Student: The target is the catalytic subunit of molybdopterin synthase from Planctomycetota: MTTSAQQNNDCFIETALHEGPVSISPLGWPADCGAECIFLGRTRLESHPKRGLLQRIIYHTYHEMAETKLNEIAIAASQKFPIRAIRIIHAHGPVPPSHASVLIQTATPHRSESFAATKFVIDTLKHAVPIWKQEIWADNSSTWVKGCIAHDLDEHGQSQDPNHDPDQHRHHTPPLDLPYNP

The starting binder is a nanobody: EVQLVESGGGLVQPGGSLRLSCAASGFPDYFNNRAWFRQAPGKEREGVSGISSSGESTYYADSVKGRFTISSDNAKNTVYLQMNSLRPEDTAVYYCARLKDFSSGGASPSDVAYWGKGTLVTVSS

Computed backbone of the complex, before any changes:
Amino acid sequence: MTTSAQQNNDCFIETALHEGPVSISPLGWPADCGAECIFLGRTRLESHPKRGLLQRIIYHTYHEMAETKLNEIAIAASQKFPIRAIRIIHAHGPVPPSHASVLIQTATPHRSESFAATKFVIDTLKHAVPIWKQEIWADNSSTWVKGCIAHDLDEHGQSQDPNHDPDQHRHHTPPLDLPYNP
Amino acid sequence: EVQLVESGGGLVQPGGSLRLSCAASGFPDYFNNRAWFRQAPGKEREGVSGISSSGESTYYADSVKGRFTISSDNAKNTVYLQMNSLRPEDTAVYYCARLKDFSSGGASPSDVAYWGKGTLVTVSS
């Protein structure tokens, strides 16, 4: 929600790609904010029936494009919600199970706006930022997944039946100029 | 009154090192993103490095990656630029800057909210 009379220009924006796992740091609050929402997307510990335990996810991206998209999402959120401060940090490179690959922090006057703004950011990030996930398994095999960052954890936290064809998404190789042997 | 005060500039031989400091006062304790810019004679002011308010996110211009390190001491409200392996082309006036917003993709002069006065770095034998 924006007001036509006073879209504030006091929203402080921080966006970054970060090598390796991300973590919470203090956001500092404008005095007129009574709410902060913090979202962490973490790598679940998973077991593949044929490949063993998940060892890590390697996040690949085109850095300049991803950094631009993160900033655009923050700006869009600041225009849509009464956000006074926002931080969006996404990992690149390896992230082991139980570690976080994405951090979103929003500061708003009241809590409902903070929840709504954070959900908007995480949903938009999943669909707008071109990041590929390479899952590395205990048998040293890997599989590729696109577009799963920043999902609602409850919805994304449910895995399919381990014996179901888990390769539906994982047969997908990166389509382009990411490093891949020809 | 807000102030950014740079120090640590000087004359140094190629291959040498300098550490620049930028002390800030009069700013809120939060959203204190800082950056270093530089301007060589006859050239436009260009970004060198930046650090987020928390100190956890940084960026570097390609020309200084691996040689320069930005850091912060939030208790002293001061950021530092450690410049190693200095080259003649690093000769410039270095400006501390405060950014309202931070992106690890970098910043241009138009993103700067406040400038310091600058400190001269000369790399010459």

Where do they meet?

Tutor: Every structure and binding outcome here is computed, not measured. Numbering runs sequentially along each chain, without an antibody scheme. The binder's CDR3 pairs backbone to backbone with a target strand at I13 and T15, and reaches helix residue E67. In CDR1, Y30 and F31 cover a largely nonpolar target patch including F12, L27, W29, P30 and A85. CDR2 touches target E14. We compare each variant with the template, the best design so far.

Student: What happens to binding with S54N and K100R?

Tutor: Predicted binding increases, so this becomes the template. In CDR2, S54 only grazes the target, whereas the longer N54 hydrogen-bonds to target S25. In CDR3, R100 trades lysine's contacts with target C11 and F12 for a hydrogen bond to N9's backbone and backbone pairing with I13. Either edit could be responsible.

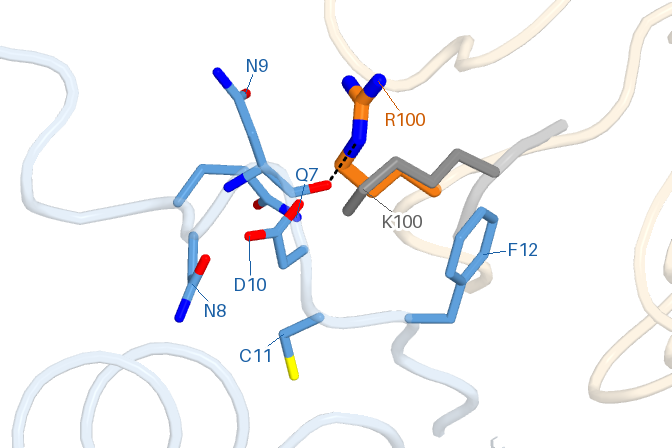
K100R near target N9, C11 and F12, with the old side chain gray, the new one orange and target residues blue. The close-ups each come from a single predicted structure, whose polar contacts are dashed; the discussion ignores those that don't recur across predictions.

Student: Is the E56T, R100Y, D101W variant predicted to strengthen or weaken binding?

Tutor: To weaken it greatly, with no reliable pose. In the template, E56 hardly touches, but R100 bonds to target N9 and D101 to target N71. Bulky aromatics may not suit those polar surroundings.

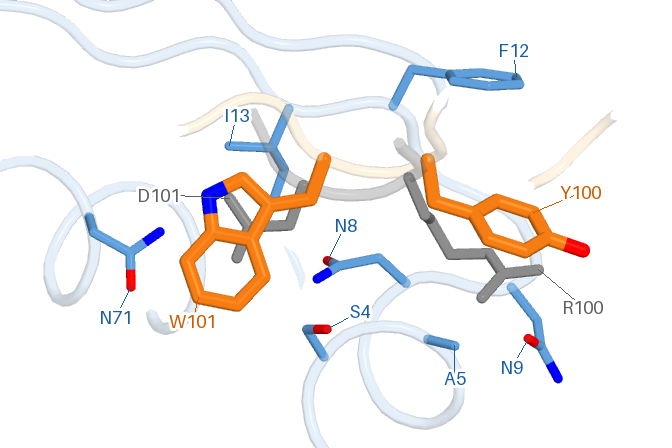
R100Y and D101W near target N9, F12, I13 and N71.

Student: Would D29S, N54D and D101N be an upgrade?

Tutor: Yes, a predicted upgrade, and all three carry forward. D54 loses the hydrogen bond to target S25 but forms a salt bridge with target R87. N101 keeps aspartate's contacts with target I13 and N71 without the charge, while position 29 still only brushes target G28. Binder N33 also gains a bond to target E14. The salt bridge plausibly helps, though no edit is isolated.

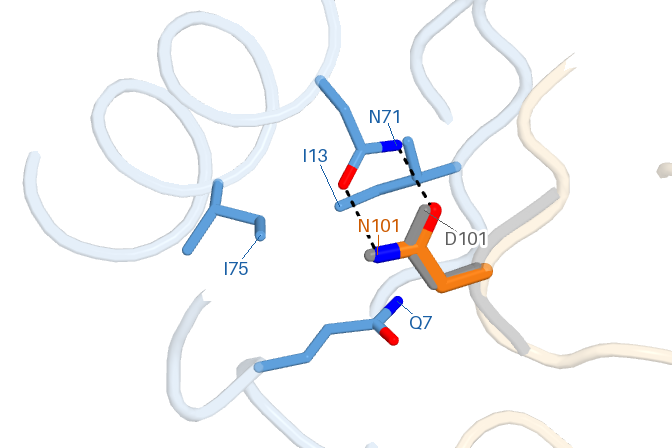
D101N near target I13, N71 and I75.

Student: Does the F31Y, F102R variant bind better or worse than the template?

Tutor: Far worse in the prediction, which finds no dependable pose. F31 nestles among target F12, L27 and A85, where an added hydroxyl may be hard to bury. F102 lies against target E14 within the paired strand. Arginine might seem to suit that acid, but it removes the ring, and either edit could be at fault.

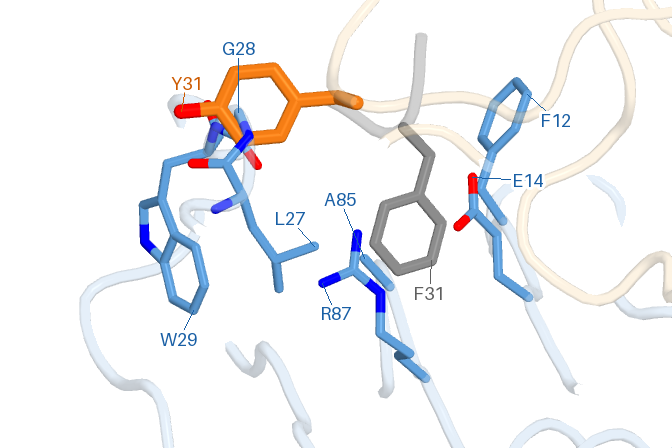
F31Y, laid onto the earlier pose, near target F12, L27 and A85.

Student: Does F31L with S108M enhance binding?

Tutor: No, predicted binding is about unchanged, so the template stays. L31 covers much the same target patch as phenylalanine, including F12, L27 and A85, suggesting that nonpolar bulk matters more than aromaticity. Position 108, in CDR3, makes no lasting contact with either side chain.

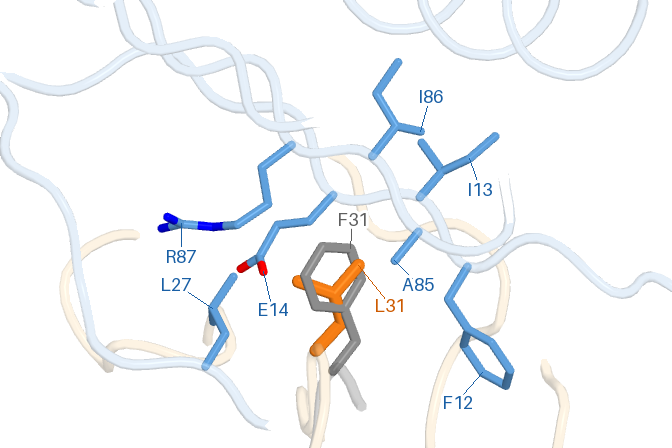
F31L among target F12, L27, A85 and R87.

Student: Suppose S53T and R100G are introduced. What happens?

Tutor: Binding is expected to weaken sharply, and no convincing pose emerges. In the template, CDR2's S53 bonds to target E14, while R100 lies along target Q7 and N9. Glycine removes that side chain and may loosen the pairing with target I13; threonine's extra methyl may crowd the E14 contact.

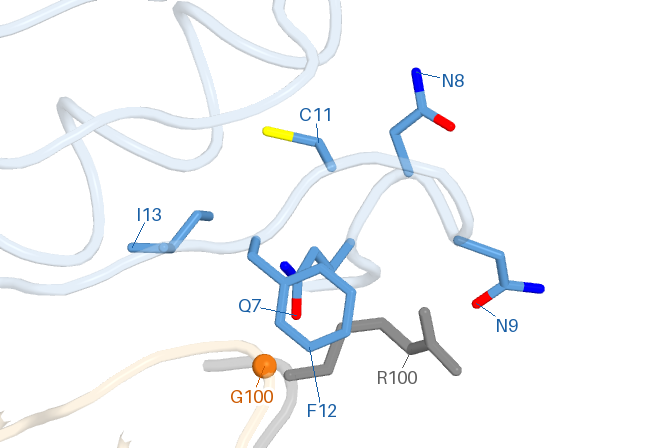
R100G, laid onto the earlier pose, near target Q7, N9 and I13.

Student: And what does S53T do alongside L99F?

Tutor: Predicted binding falls steeply, and the pose shifts. T53 loses serine's bonds to target E14, and F99 makes no stable contact where leucine skimmed target F12. Binder F31 also leaves target L27. Both S53T variants fare badly, which casts suspicion on threonine, although each carries another edit.

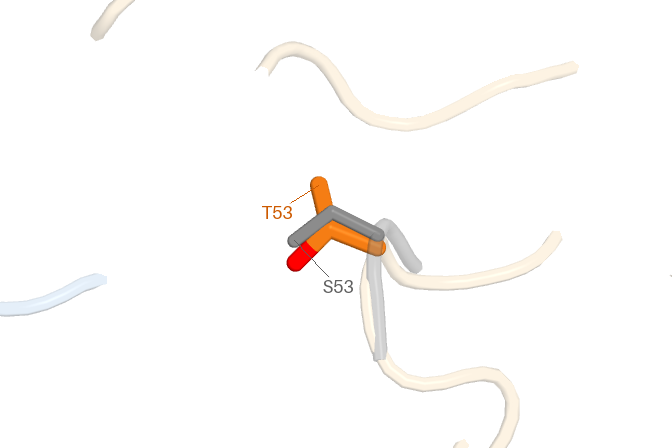
S53T, with the old binder laid onto the new pose and no target residue close enough to draw.

Student: Do Y30S and S103T strengthen or weaken binding?

Tutor: They are predicted to weaken it. Y30 spreads over target F12, G28, W29, P30 and A85, but serine reaches only W29 and P30. In CDR3, T103 adds a hydrogen bond to target T15 where serine scarcely touches, apparently too little to offset the lost ring.

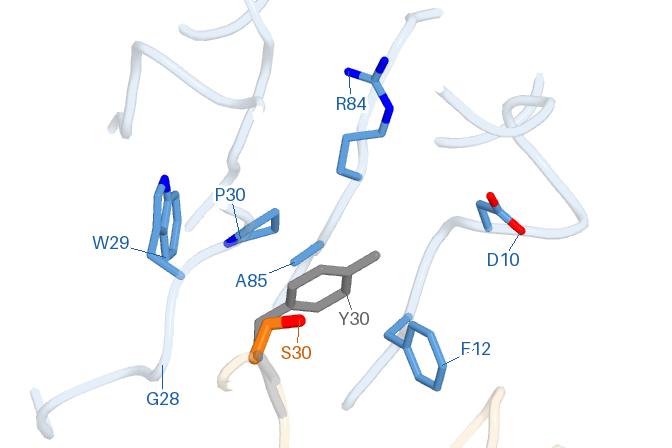
Y30S near target F12, G28, W29, P30 and A85.

Student: Would R100L with D111S be an upgrade?

Tutor: No, a large predicted downgrade, in a different pose. L100 abandons arginine's contacts with target Q7, N9 and I13 and settles against target E14, A16, H18 and I89. CDR3's position 111, previously out of contact, just brushes target H18. Arginine may help hold the loop in register.

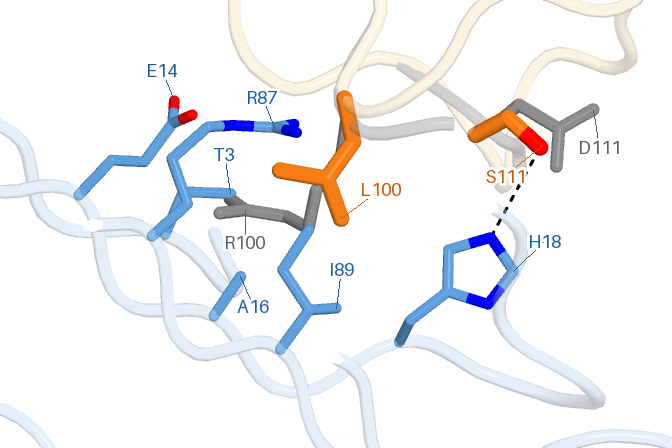
R100L and D111S, with the old binder laid onto the new pose, near target E14, A16, H18 and I89.

Student: Is binding better or worse with S103G and Y114E?

Tutor: Much worse by prediction, with no trustworthy pose. S103 only skirts target T15, E67 and N71, and Y114 grazes target F12, so the contacts don't explain this. Both edits might disturb CDR3's own shape.

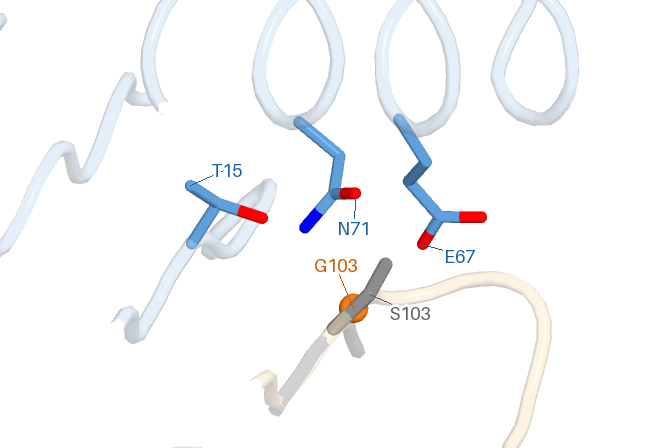
S103G, laid onto the earlier pose, near target T15, E67 and N71.

Student: Do L99Y, S103Y and S108I enhance binding?

Tutor: No, they greatly reduce predicted binding. Y103 now rests on target N71, Y99 still barely reaches target F12, and I108 stays clear. Elsewhere, binder N33 loses its bond to target E14 and D54 leaves target S25, while E56 and Y114 gain packing. These mixed changes don't account for so large a drop.

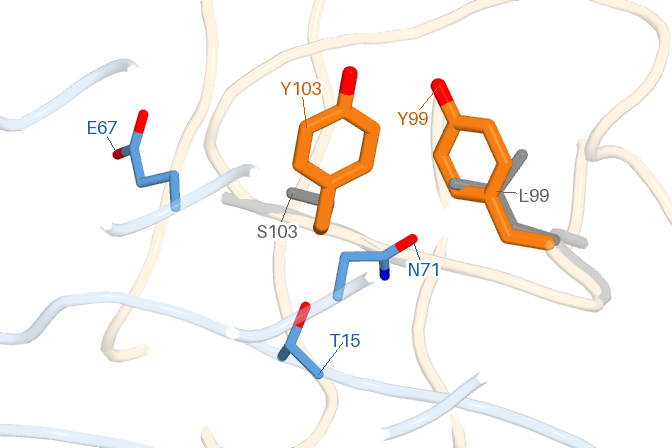
S103Y and L99Y, with target T15, E67 and N71.

Student: What would happen with E56R and F102Y?

Tutor: Predicted binding improves, making this the template. E56 barely reaches target H18, whereas R56 hydrogen-bonds to target S23 and the backbone of S23 and I24, and rests on S25. Arginine's reach and multiple donors suit such a loop. Y102 keeps the strand pairing and the packing on target E14, adding a backbone bond to T15. The edits share the credit, and the gain comes despite binder D54 sitting near like-charged target E14.

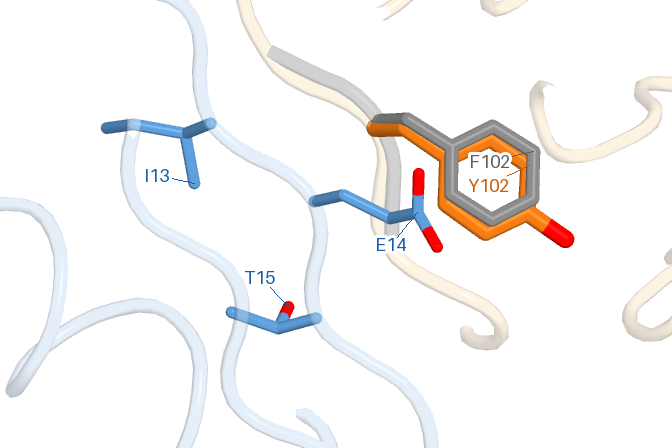
F102Y beside target I13, E14 and T15.

Student: What do N101G and S104G do to binding?

Tutor: It drops heavily in the prediction, leaving no credible pose. N101 links target I13 and N71, while S104 pairs with target T15 and bonds to L17's backbone and E67. Glycines remove the side-chain bonds and probably make this stretch too flexible.

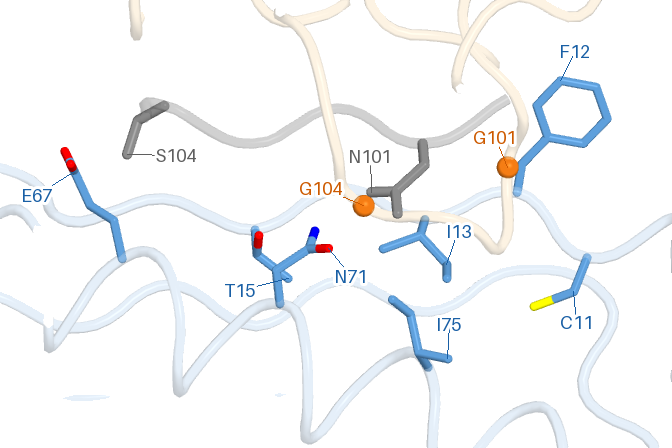
N101G and S104G, laid onto the earlier pose, near target I13, T15, E67 and N71.

Student: Do S29N and Y30H strengthen or weaken binding?

Tutor: Neither; predicted binding stays about level, and the template is kept. N29, like serine, hardly meets target G28. H30 loses target W29 but still covers F12, G28 and P30, adding a backbone bond with G28. A smaller ring seems adequate here.

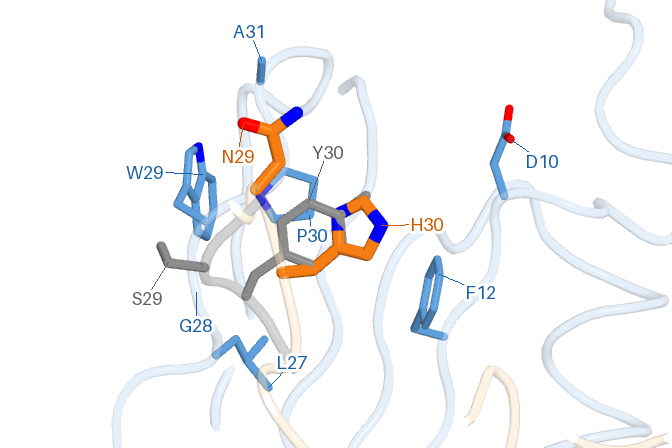
Y30H and S29N near target F12, G28, W29 and P30.

Student: Would S52T and D54F be an upgrade?

Tutor: No, more of a predicted wash, so neither is kept. T52 packs against target E14, which serine only grazes. F54 exchanges aspartate's bond to target S25 for contact with P26, and removes the like charge near E14. Gains and losses may cancel.

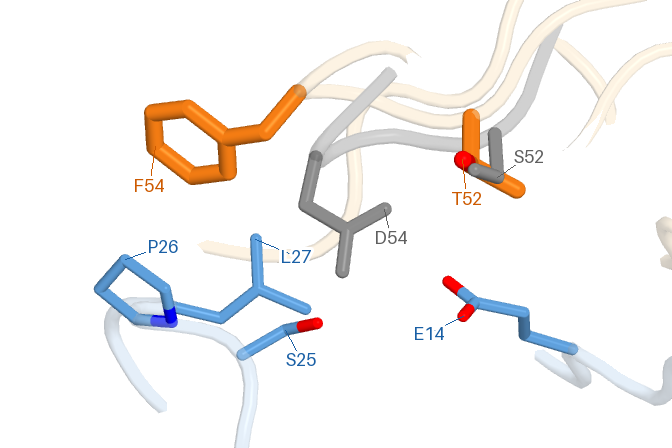
D54F and S52T near target E14, S25 and P26.

Student: Is the D54Y, S103D, G105Y variant better or worse?

Tutor: It is predicted to be far worse, with no settled pose. In the template, D54 bonds to target S25, S103 touches N71 and G105 brushes E67. Since F54 is tolerated, I suspect the CDR3 edits more: aspartate brings negative charge near target E67, and tyrosine may not fit glycine's place.

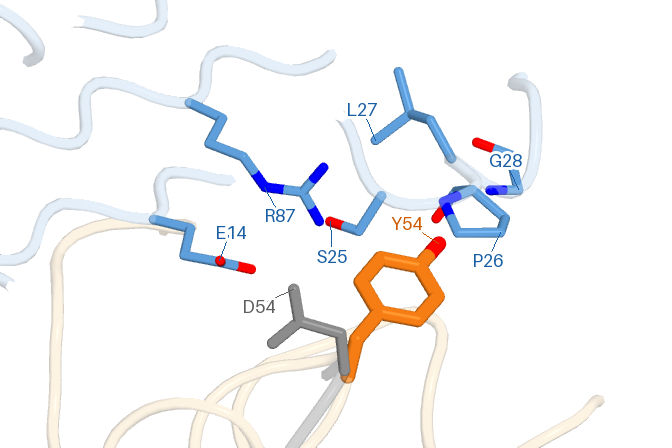
D54Y, laid onto the earlier pose, near target E14, S25, P26 and R87.

Student: Do R56K, N101R and Y102Q enhance binding?

Tutor: No, predicted binding is much reduced. K56 loses arginine's bonds to target S23 and I24, so positive charge alone seems insufficient. R101 keeps target I13 but loses the bond to N71. Q102 retains strand pairing but no longer packs on target E14. Any of these losses could contribute.

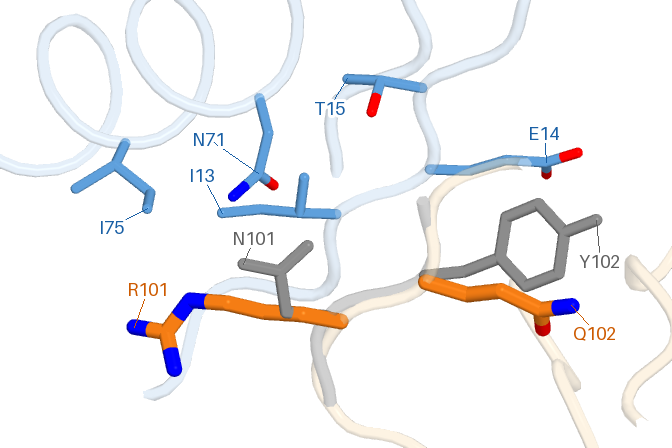
Y102Q and N101R near target I13, E14, T15 and N71.

Student: Which design is best overall, and what does this target want?

Tutor: The template carrying D29S, S54D, E56R, K100R, D101N and F102Y has a confidently modelled interface and is predicted to bind far better than the start: EVQLVESGGGLVQPGGSLRLSCAASGFPSYFNNRAWFRQAPGKEREGVSGISSDGRSTYYADSVKGRFTISSDNAKNTVYLQMNSLRPEDTAVYYCARLRNYSSGGASPSDVAYWGKGTLVTVSS

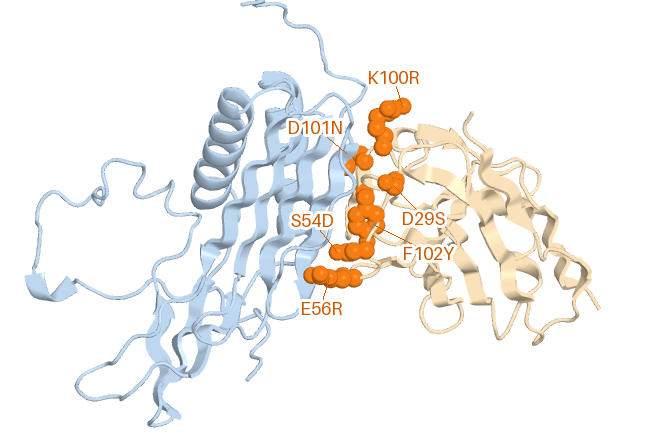
The final complex, with the target pale blue, the binder pale orange and side chains that differ from the start as orange spheres.

The predictions favor a CDR3 that pairs with the target strand at I13 and T15. They favor arginine at binder position 100, asparagine at 101 to reach target N71, an aromatic at 102 over target E14, and serine at 104 for target L17 and E67. In CDR1, they favor a ring at 30 and phenylalanine or leucine at 31 on the nonpolar patch. In CDR2, they favor serine at 53 for target E14 and R87, and arginine at 56 for the target's S23 to S25 loop. Positions 29 and 54 appear more forgiving.

Because the edits come in groups, the cautions are inferences: avoid new glycines in the paired CDR3 stretch, aromatics at 99 to 101, replacing S103, shrinking Y30 to serine, tyrosine at 31 and threonine at 53.